# Sequence variants of a minibinder against an anti-sigma factor antagonist

The target is an anti-sigma factor antagonist from Pseudomonadota.

Target sequence: MKATVTHRKIGQVDTVAIAGRLTAAEAPAVRQEILQVLERGDARLVLDLPEMTFCDSSGLSVLISALKAARGSGGNVSLAGLTPAVRALIELTRLQQVFEIFDDAEVAAARMG

Starting binder sequence: SPYTPKEQVKAMVEAFRAVVSSEEELKQMSLKMLKQVLRFVKDILKQVENLAAPETVQEIKDAIALIEKIIKEKIAAGETDDN

Co-folded model of the target and the binder:
Amino acid sequence: MKATVTHRKIGQVDTVAIAGRLTAAEAPAVRQEILQVLERGDARLVLDLPEMTFCDSSGLSVLISALKAARGSGGNVSLAGLTPAVRALIELTRLQQVFEIFDDAEVAAARMG
Amino acid sequence: SPYTPKEQVKAMVEAFRAVVSSEEELKQMSLKMLKQVLRFVKDILKQVENLAAPETVQEIKDAIALIEKIIKEKIAAGETDDN
Repeated sequence: MKATVTHRKIGQVDTVAIAGRLTAAEAPAVRQEILQVLERGDARLVLDLPEMTFCDSSGLSVLISALKAARGSGGNVSLAGLTPAVRALIELTRLQQVFEIFDDAEVAAARMG
Repeated sequence: SPYTPKEQVKAMVEAFRAVVSSEEELKQMSLKMLKQVLRFVKDILKQVENLAAPETVQEIKDAIALIEKIIKEKIAAGETDDN
């Protein structure tokens, strides 16, 4: 199943939902869509992930690239709604130390202003 | 269970390398981000120091030293966590 990417605003905060599987096949296109959202906005981004059912190291690289790009522009990336499989990978890799993680995108966006 | 201990170590090392890719990128990070990255890399070290190859452990220790040096330089230059 290919990844589906959708973009919306919650208040002034850009929110990008990724649905499906984020692996090597999908990573380049998803990375480009996220980077375009960051470039056009103020680099406050929520990644809304309740429908991202699987993520591997290529997918993690996409998330880290988004974080680096947002931080380079003075902003940030938060993760919201991690599925059990993706949460396990984030915790396994200790990436919760560098990402703020929330149960849902509305809470994440409120914390970003 | 999705991962063996060996797979877990590999995944942690890959995450470390993705986050800490070059000295140049570290120098461009804000003080706040560098402190977060430092905590992350120190946690990785604690998890893998008795499991990963000695050269990998040394790579992680060298990254910690470099991040600490850059943090000290940024503080001396007047940067704060607010940026």

All structures and effects of substitutions described here are inferred from computational predictions, not measured.

1. The first mutant changes binder glutamine 36 to phenylalanine in helix 3, where the glutamine hydrogen-bonds to target Arg71. The substitution is predicted to be severely damaging. The mutant cannot be placed reliably on the target, perhaps because a bulky, nonpolar ring cannot replace the amide as a partner for arginine.

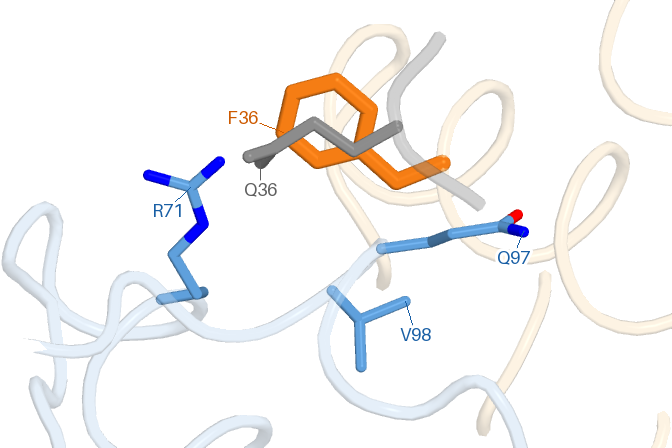
Glutamine 36 to phenylalanine, with the old side chain in gray, the new one in orange, and target Arg71, Gln97 and Val98 in blue. In every panel, a dashed line is a polar contact in that particular model; a bond that most other predictions lack is treated as absent in the text.

2. In helix 1, methionine 12 to threonine shortens a side chain that rests against target Thr93. Affinity is expected to fall. Thr12 only grazes target Leu92 and Thr93, suggesting that it lacks the necessary reach. Binder Ile44 and Gln47 also lose their packing against target Arg94, although Gln47 gains a hydrogen bond to the Leu92 backbone.

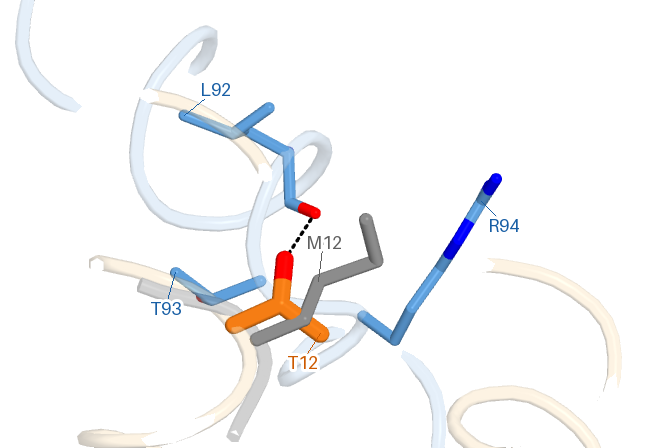
Methionine 12 to threonine, beside target Leu92, Thr93 and Arg94.

3. This mutant combines tyrosine 3 to alanine in the N-terminal loop, valine 19 to isoleucine in helix 1 and isoleucine 44 to tyrosine in helix 3. The original residues contact target Leu92, Ile64 and Arg94, respectively. The combination is predicted to be damaging. The binder sits differently, with Ala3 and Ile19 making no lasting contact, while Tyr44 lies against target Thr93 and hydrogen-bonds to its backbone. Lost hydrophobic packing may contribute, but no single substitution can be blamed.

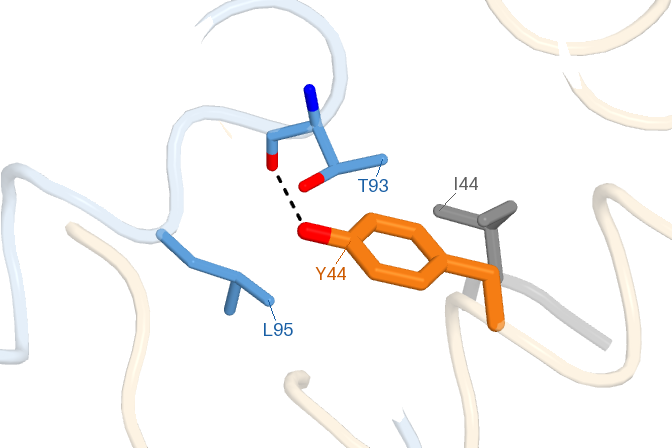
Isoleucine 44 to tyrosine near target Thr93 and Leu95, with the parent superimposed on the mutant's pose.

4. Lysine 27 to arginine alters a helix 2 residue that has no consistent contact with the target. The change is predicted to be advantageous, and this mutant replaces the starting design as the parent. Arg27 also stays clear of the target, and binder Gln47 loses its hydrogen bond and packing with target Arg94, so the contacts do not explain the gain.

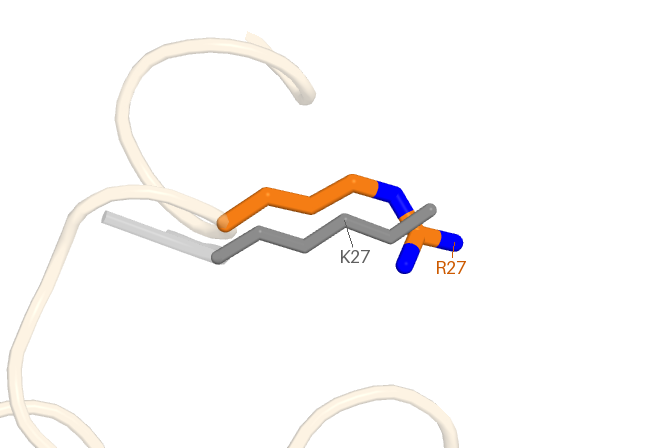
Lysine 27 to arginine, with no target residue near enough to be shown.

5. Glutamine 8 to valine and glutamate 14 to isoleucine, both in helix 1, accompany methionine 33 to glutamine in helix 3. In the parent, Gln8 contacts target Leu92, Glu14 brushes target Ser57, and Met33 lies against target Leu67 and Arg71. Together the substitutions are expected to reduce affinity. Val8 retains Leu92 and Ile14 settles against Ser57, but Gln33 keeps only a marginal contact with Arg71. Binder Tyr3 shifts from Leu92 to target Phe54, Cys55 and Leu89, while binder Ala15 loses target Thr93 and binder Val19 loses its backbone hydrogen bond to target Lys68. Poorer nonpolar packing at position 33 is one possible cause among several.

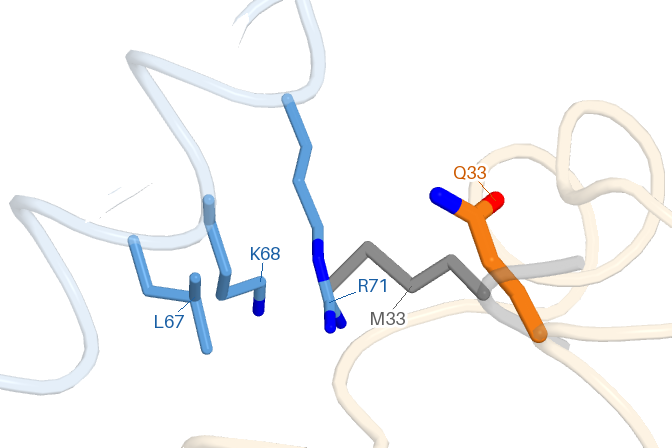
Methionine 33 to glutamine, beside target Leu67, Lys68 and Arg71.

6. Methionine 12 to arginine replaces a residue that, in the current parent, only skims target Leu92, Thr93 and Arg94. This substitution is expected to enhance affinity greatly and is carried forward. Arg12 lies against Leu92 and hydrogen-bonds to its backbone. It probably succeeds by combining the reach that threonine lacks with a hydrogen-bond donor that methionine lacks.

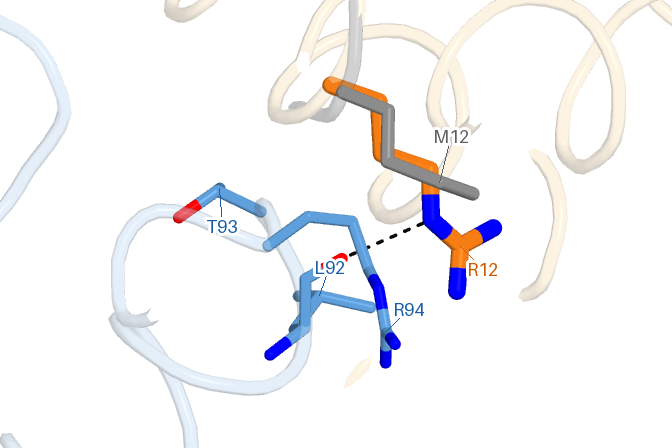
Methionine 12 to arginine, beside target Leu92, Thr93 and Arg94.

7. In helix 3, aspartate 43 to leucine replaces a residue that contacts target Arg94, forms a salt bridge with it and hydrogen-bonds to target Gln97. A large reduction in affinity is predicted. Leu43 still touches both residues but can make neither polar interaction, which suggests that the carboxylate matters more than simply filling the space.

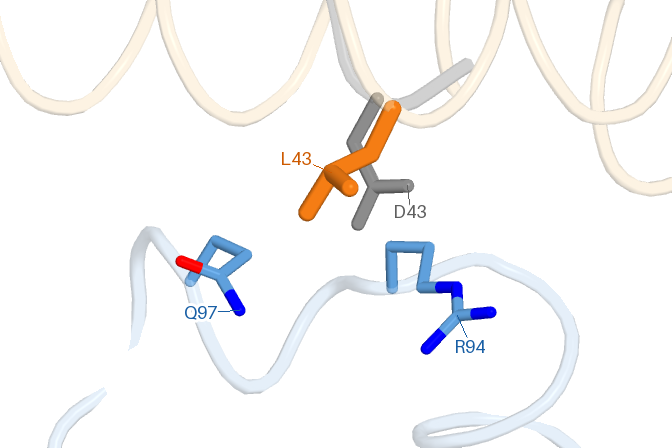
Aspartate 43 to leucine, beside target Arg94 and Gln97.

8. Glutamate 14 to aspartate shortens a side chain that now touches target Ser57 and hydrogen-bonds to it. The substitution is predicted to be tolerated, with essentially no change, and the parent is retained. Asp14 preserves both interactions, so the shorter acid apparently reaches far enough. Elsewhere, binder Met33 loses contact with target Leu67.

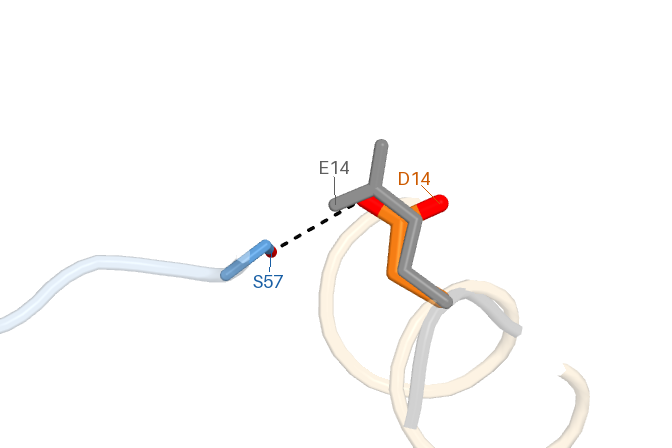
Glutamate 14 to aspartate, beside target Ser57.

9. Valine 19 to lysine affects a helix 1 residue that sits against target Ile64 and hydrogen-bonds through its backbone to target Lys68. The change is predicted to be highly damaging, and no dependable binding arrangement emerges. A long, positive side chain is probably ill suited to a site between a hydrophobic residue and another lysine.

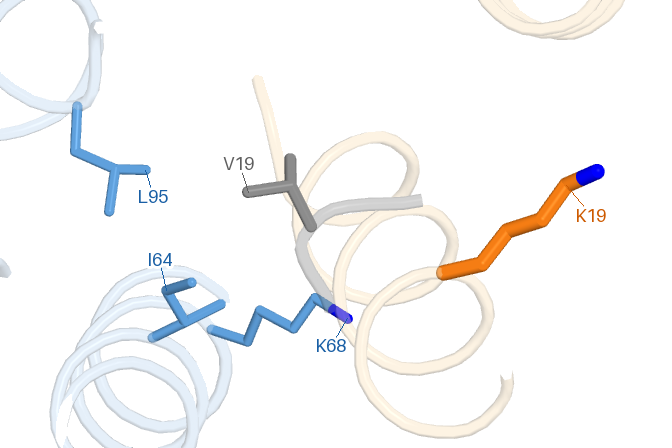
Valine 19 to lysine near target Ile64, Lys68 and Leu95, with the mutant superimposed on the parent's pose.

10. Tyrosine 3 to methionine exchanges the loop residue that leans on target Leu92. Reduced affinity is expected. Met3 still meets Leu92, so the contacts offer no clear explanation, although a rigid ring may cover the leucine better than a flexible chain does.

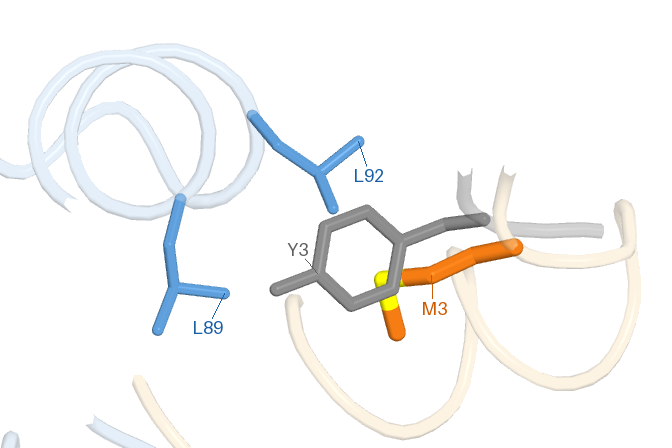
Tyrosine 3 to methionine, beside target Leu89 and Leu92.

11. Glutamine 8 to phenylalanine changes another neighbour of target Leu92, this time in helix 1. Predicted affinity drops sharply, and the binder's placement becomes uncertain. Since both glutamine and the valine of mutant 5 fit against Leu92, the ring may be too large for this site.

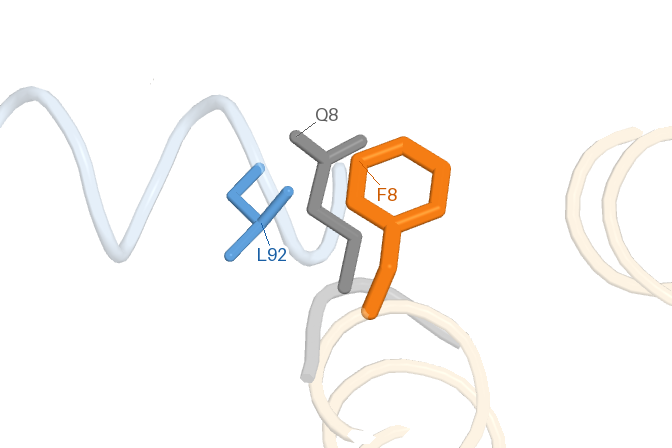
Glutamine 8 to phenylalanine, beside target Leu92.

12. Glutamate 14 to glutamine neutralises the side chain that touches and hydrogen-bonds to target Ser57. This is predicted to be damaging. Gln14 keeps both interactions, leaving the result unexplained by contacts alone. The tolerance of aspartate suggests that the negative charge itself is useful.

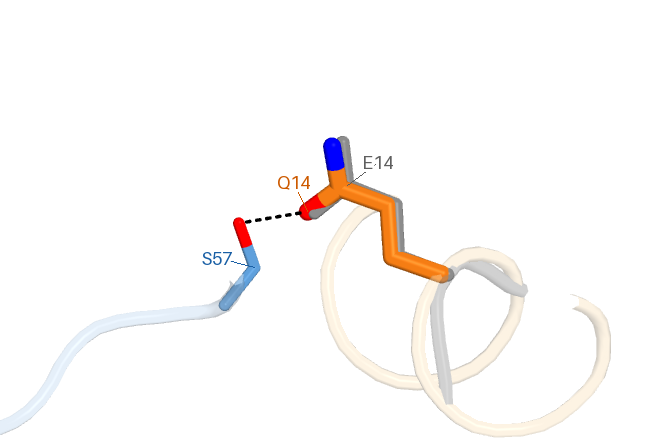
Glutamate 14 to glutamine, beside target Ser57.

13. Alanine 15 to asparagine in helix 1 is combined with methionine 33 to glutamate and phenylalanine 40 to tryptophan in helix 3. Ala15 contacts target Thr93 and Leu95, Met33 spans target Leu67, Lys68 and Arg71, and Phe40 lies among target Arg94, Leu95, Gln97 and Val98. The set is expected to reduce affinity greatly. No reliable complex is obtained. Crowding at positions 15 and 40 or a new charge beside Leu67 could be responsible, but these effects cannot be separated.

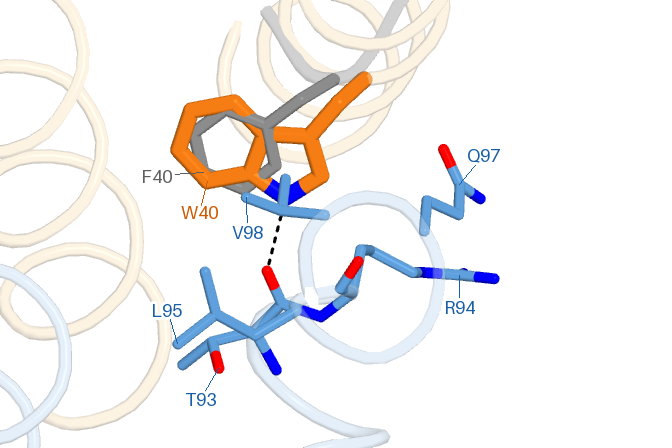
Phenylalanine 40 to tryptophan, among target Arg94, Leu95, Gln97 and Val98.

14. Alanine 11 to leucine in helix 1 is combined with glutamate 14 to aspartate and phenylalanine 40 to methionine. Ala11 scarcely reaches target Leu92 and Thr93, Glu14 hydrogen-bonds to target Ser57, and Phe40 occupies the site just described. This mutant is predicted to be advantageous and becomes the parent. Leu11 fits against target Leu89 and Leu92, while Asp14 and Met40 keep their predecessors' partners. Binder Gln36 and Arg39 gain contacts with target Val98 and Gln97, respectively, and binder Ala15 loses target Leu95. Added hydrophobic packing by Leu11 is a plausible contributor, given that Asp14 alone is neutral, but its effect is not isolated from that of Met40.

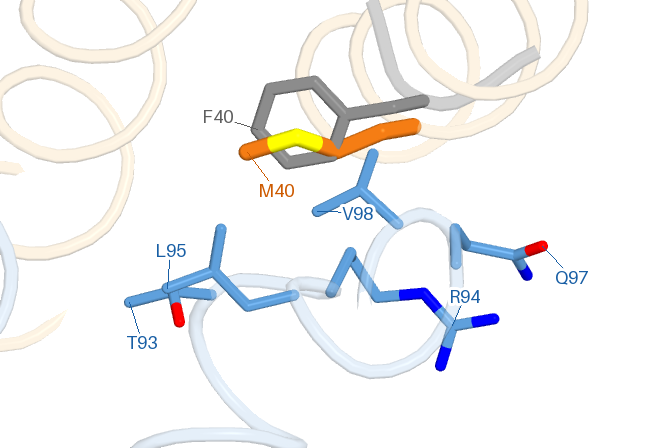
Phenylalanine 40 to methionine, among target Arg94, Leu95, Gln97 and Val98.

15. Methionine 40 to tyrosine returns a ring to the position contacting target Arg94, Leu95, Gln97 and Val98. It is predicted to be tolerated without clear benefit, so the parent keeps Met40. Tyr40 gives up Gln97 but hydrogen-bonds to the backbone of target Thr93. Binder Ala18 gains target Ser61 and binder Gln36 bonds to the Gln97 backbone, whereas binder Met33 and Arg39 lose target Leu67 and Gln97, respectively. These gains and losses may roughly cancel.

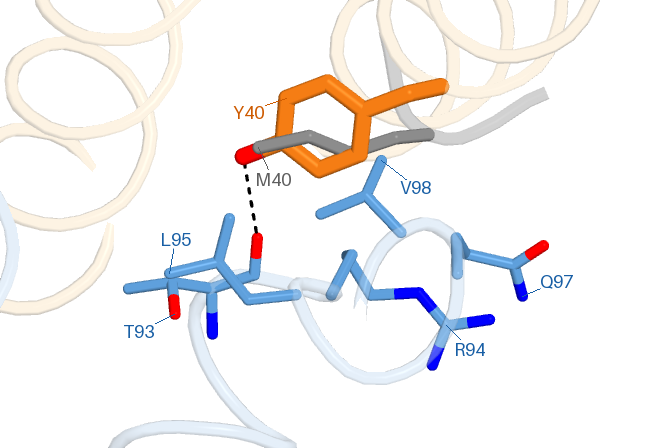
Methionine 40 to tyrosine, among target Thr93, Arg94, Leu95, Gln97 and Val98.

16. Aspartate 14 to valine is combined with valine 37 to leucine and aspartate 43 to phenylalanine, the latter two in helix 3. Asp14 hydrogen-bonds to target Ser57, Val37 grazes target Val98, and Asp43 makes its polar contacts with target Arg94 and Gln97. The mutant is predicted to be severely damaging to affinity. Val14 and Phe43 touch Ser57 and Arg94 without polar bonds, and Leu37 has no persistent partner. Binder Val19 and Glu25 lose their bonds to target Lys68, and binder Gln8 leaves target Leu92. New contacts from binder Tyr3 to target Phe54 and Cys55, and from binder Leu11 to Ser57, apparently do not compensate. Removal of the acids probably contributes, consistent with mutants 7 and 12.

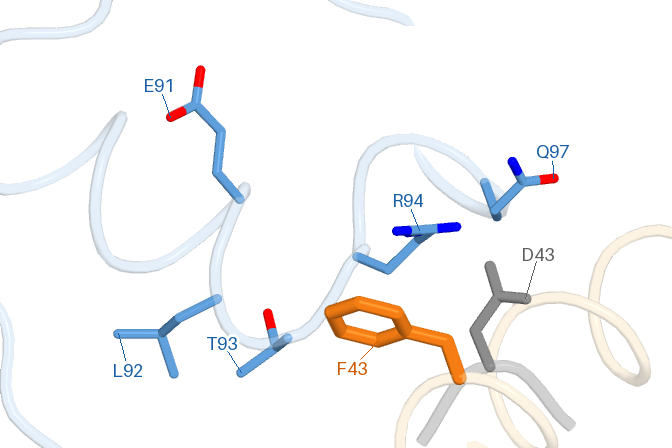
Aspartate 43 to phenylalanine, near target Thr93, Arg94 and Gln97.

The best design overall is mutant 14, which carries Leu11, Arg12, Asp14, Arg27 and Met40. Its interface is modelled with confidence, and its predicted affinity is far higher than that of the starting design.

Final binder sequence: SPYTPKEQVKLRVDAFRAVVSSEEELRQMSLKMLKQVLRMVKDILKQVENLAAPETVQEIKDAIALIEKIIKEKIAAGETDDN

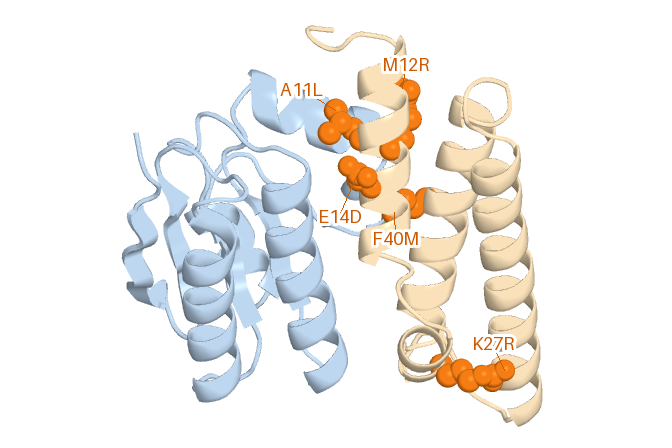
The final complex, with the target in pale blue, the binder in pale orange and side chains that differ from the start as orange spheres.

The predictions favor a binder that covers the target's hydrophobic residues while pairing with the polar groups around them. Near target Leu89 and Leu92, this means tyrosine at binder position 3, a modestly sized residue at 8, probably leucine at 11, and especially arginine at 12 to reach the Leu92 backbone. Aspartate at 43 is strongly favored opposite target Arg94 and Gln97, and either acid serves at 14 beside target Ser57. Position 40 accepts methionine, phenylalanine or tyrosine against target Leu95 and Val98. Binder Val19 and Met33 supply nonpolar surface to target Ile64 and Leu67, while binder Ser21 and Glu25 engage target Lys68 and binder Gln36 bonds to target Arg71.

The predictions argue against phenylalanine at 8 or 36, lysine at 19, threonine at 12, methionine at 3 and removal of the charge at 14 or 43. Polar replacements for Ala15 or Met33, and tryptophan at 40, also warrant caution, although they appear only in combined mutants.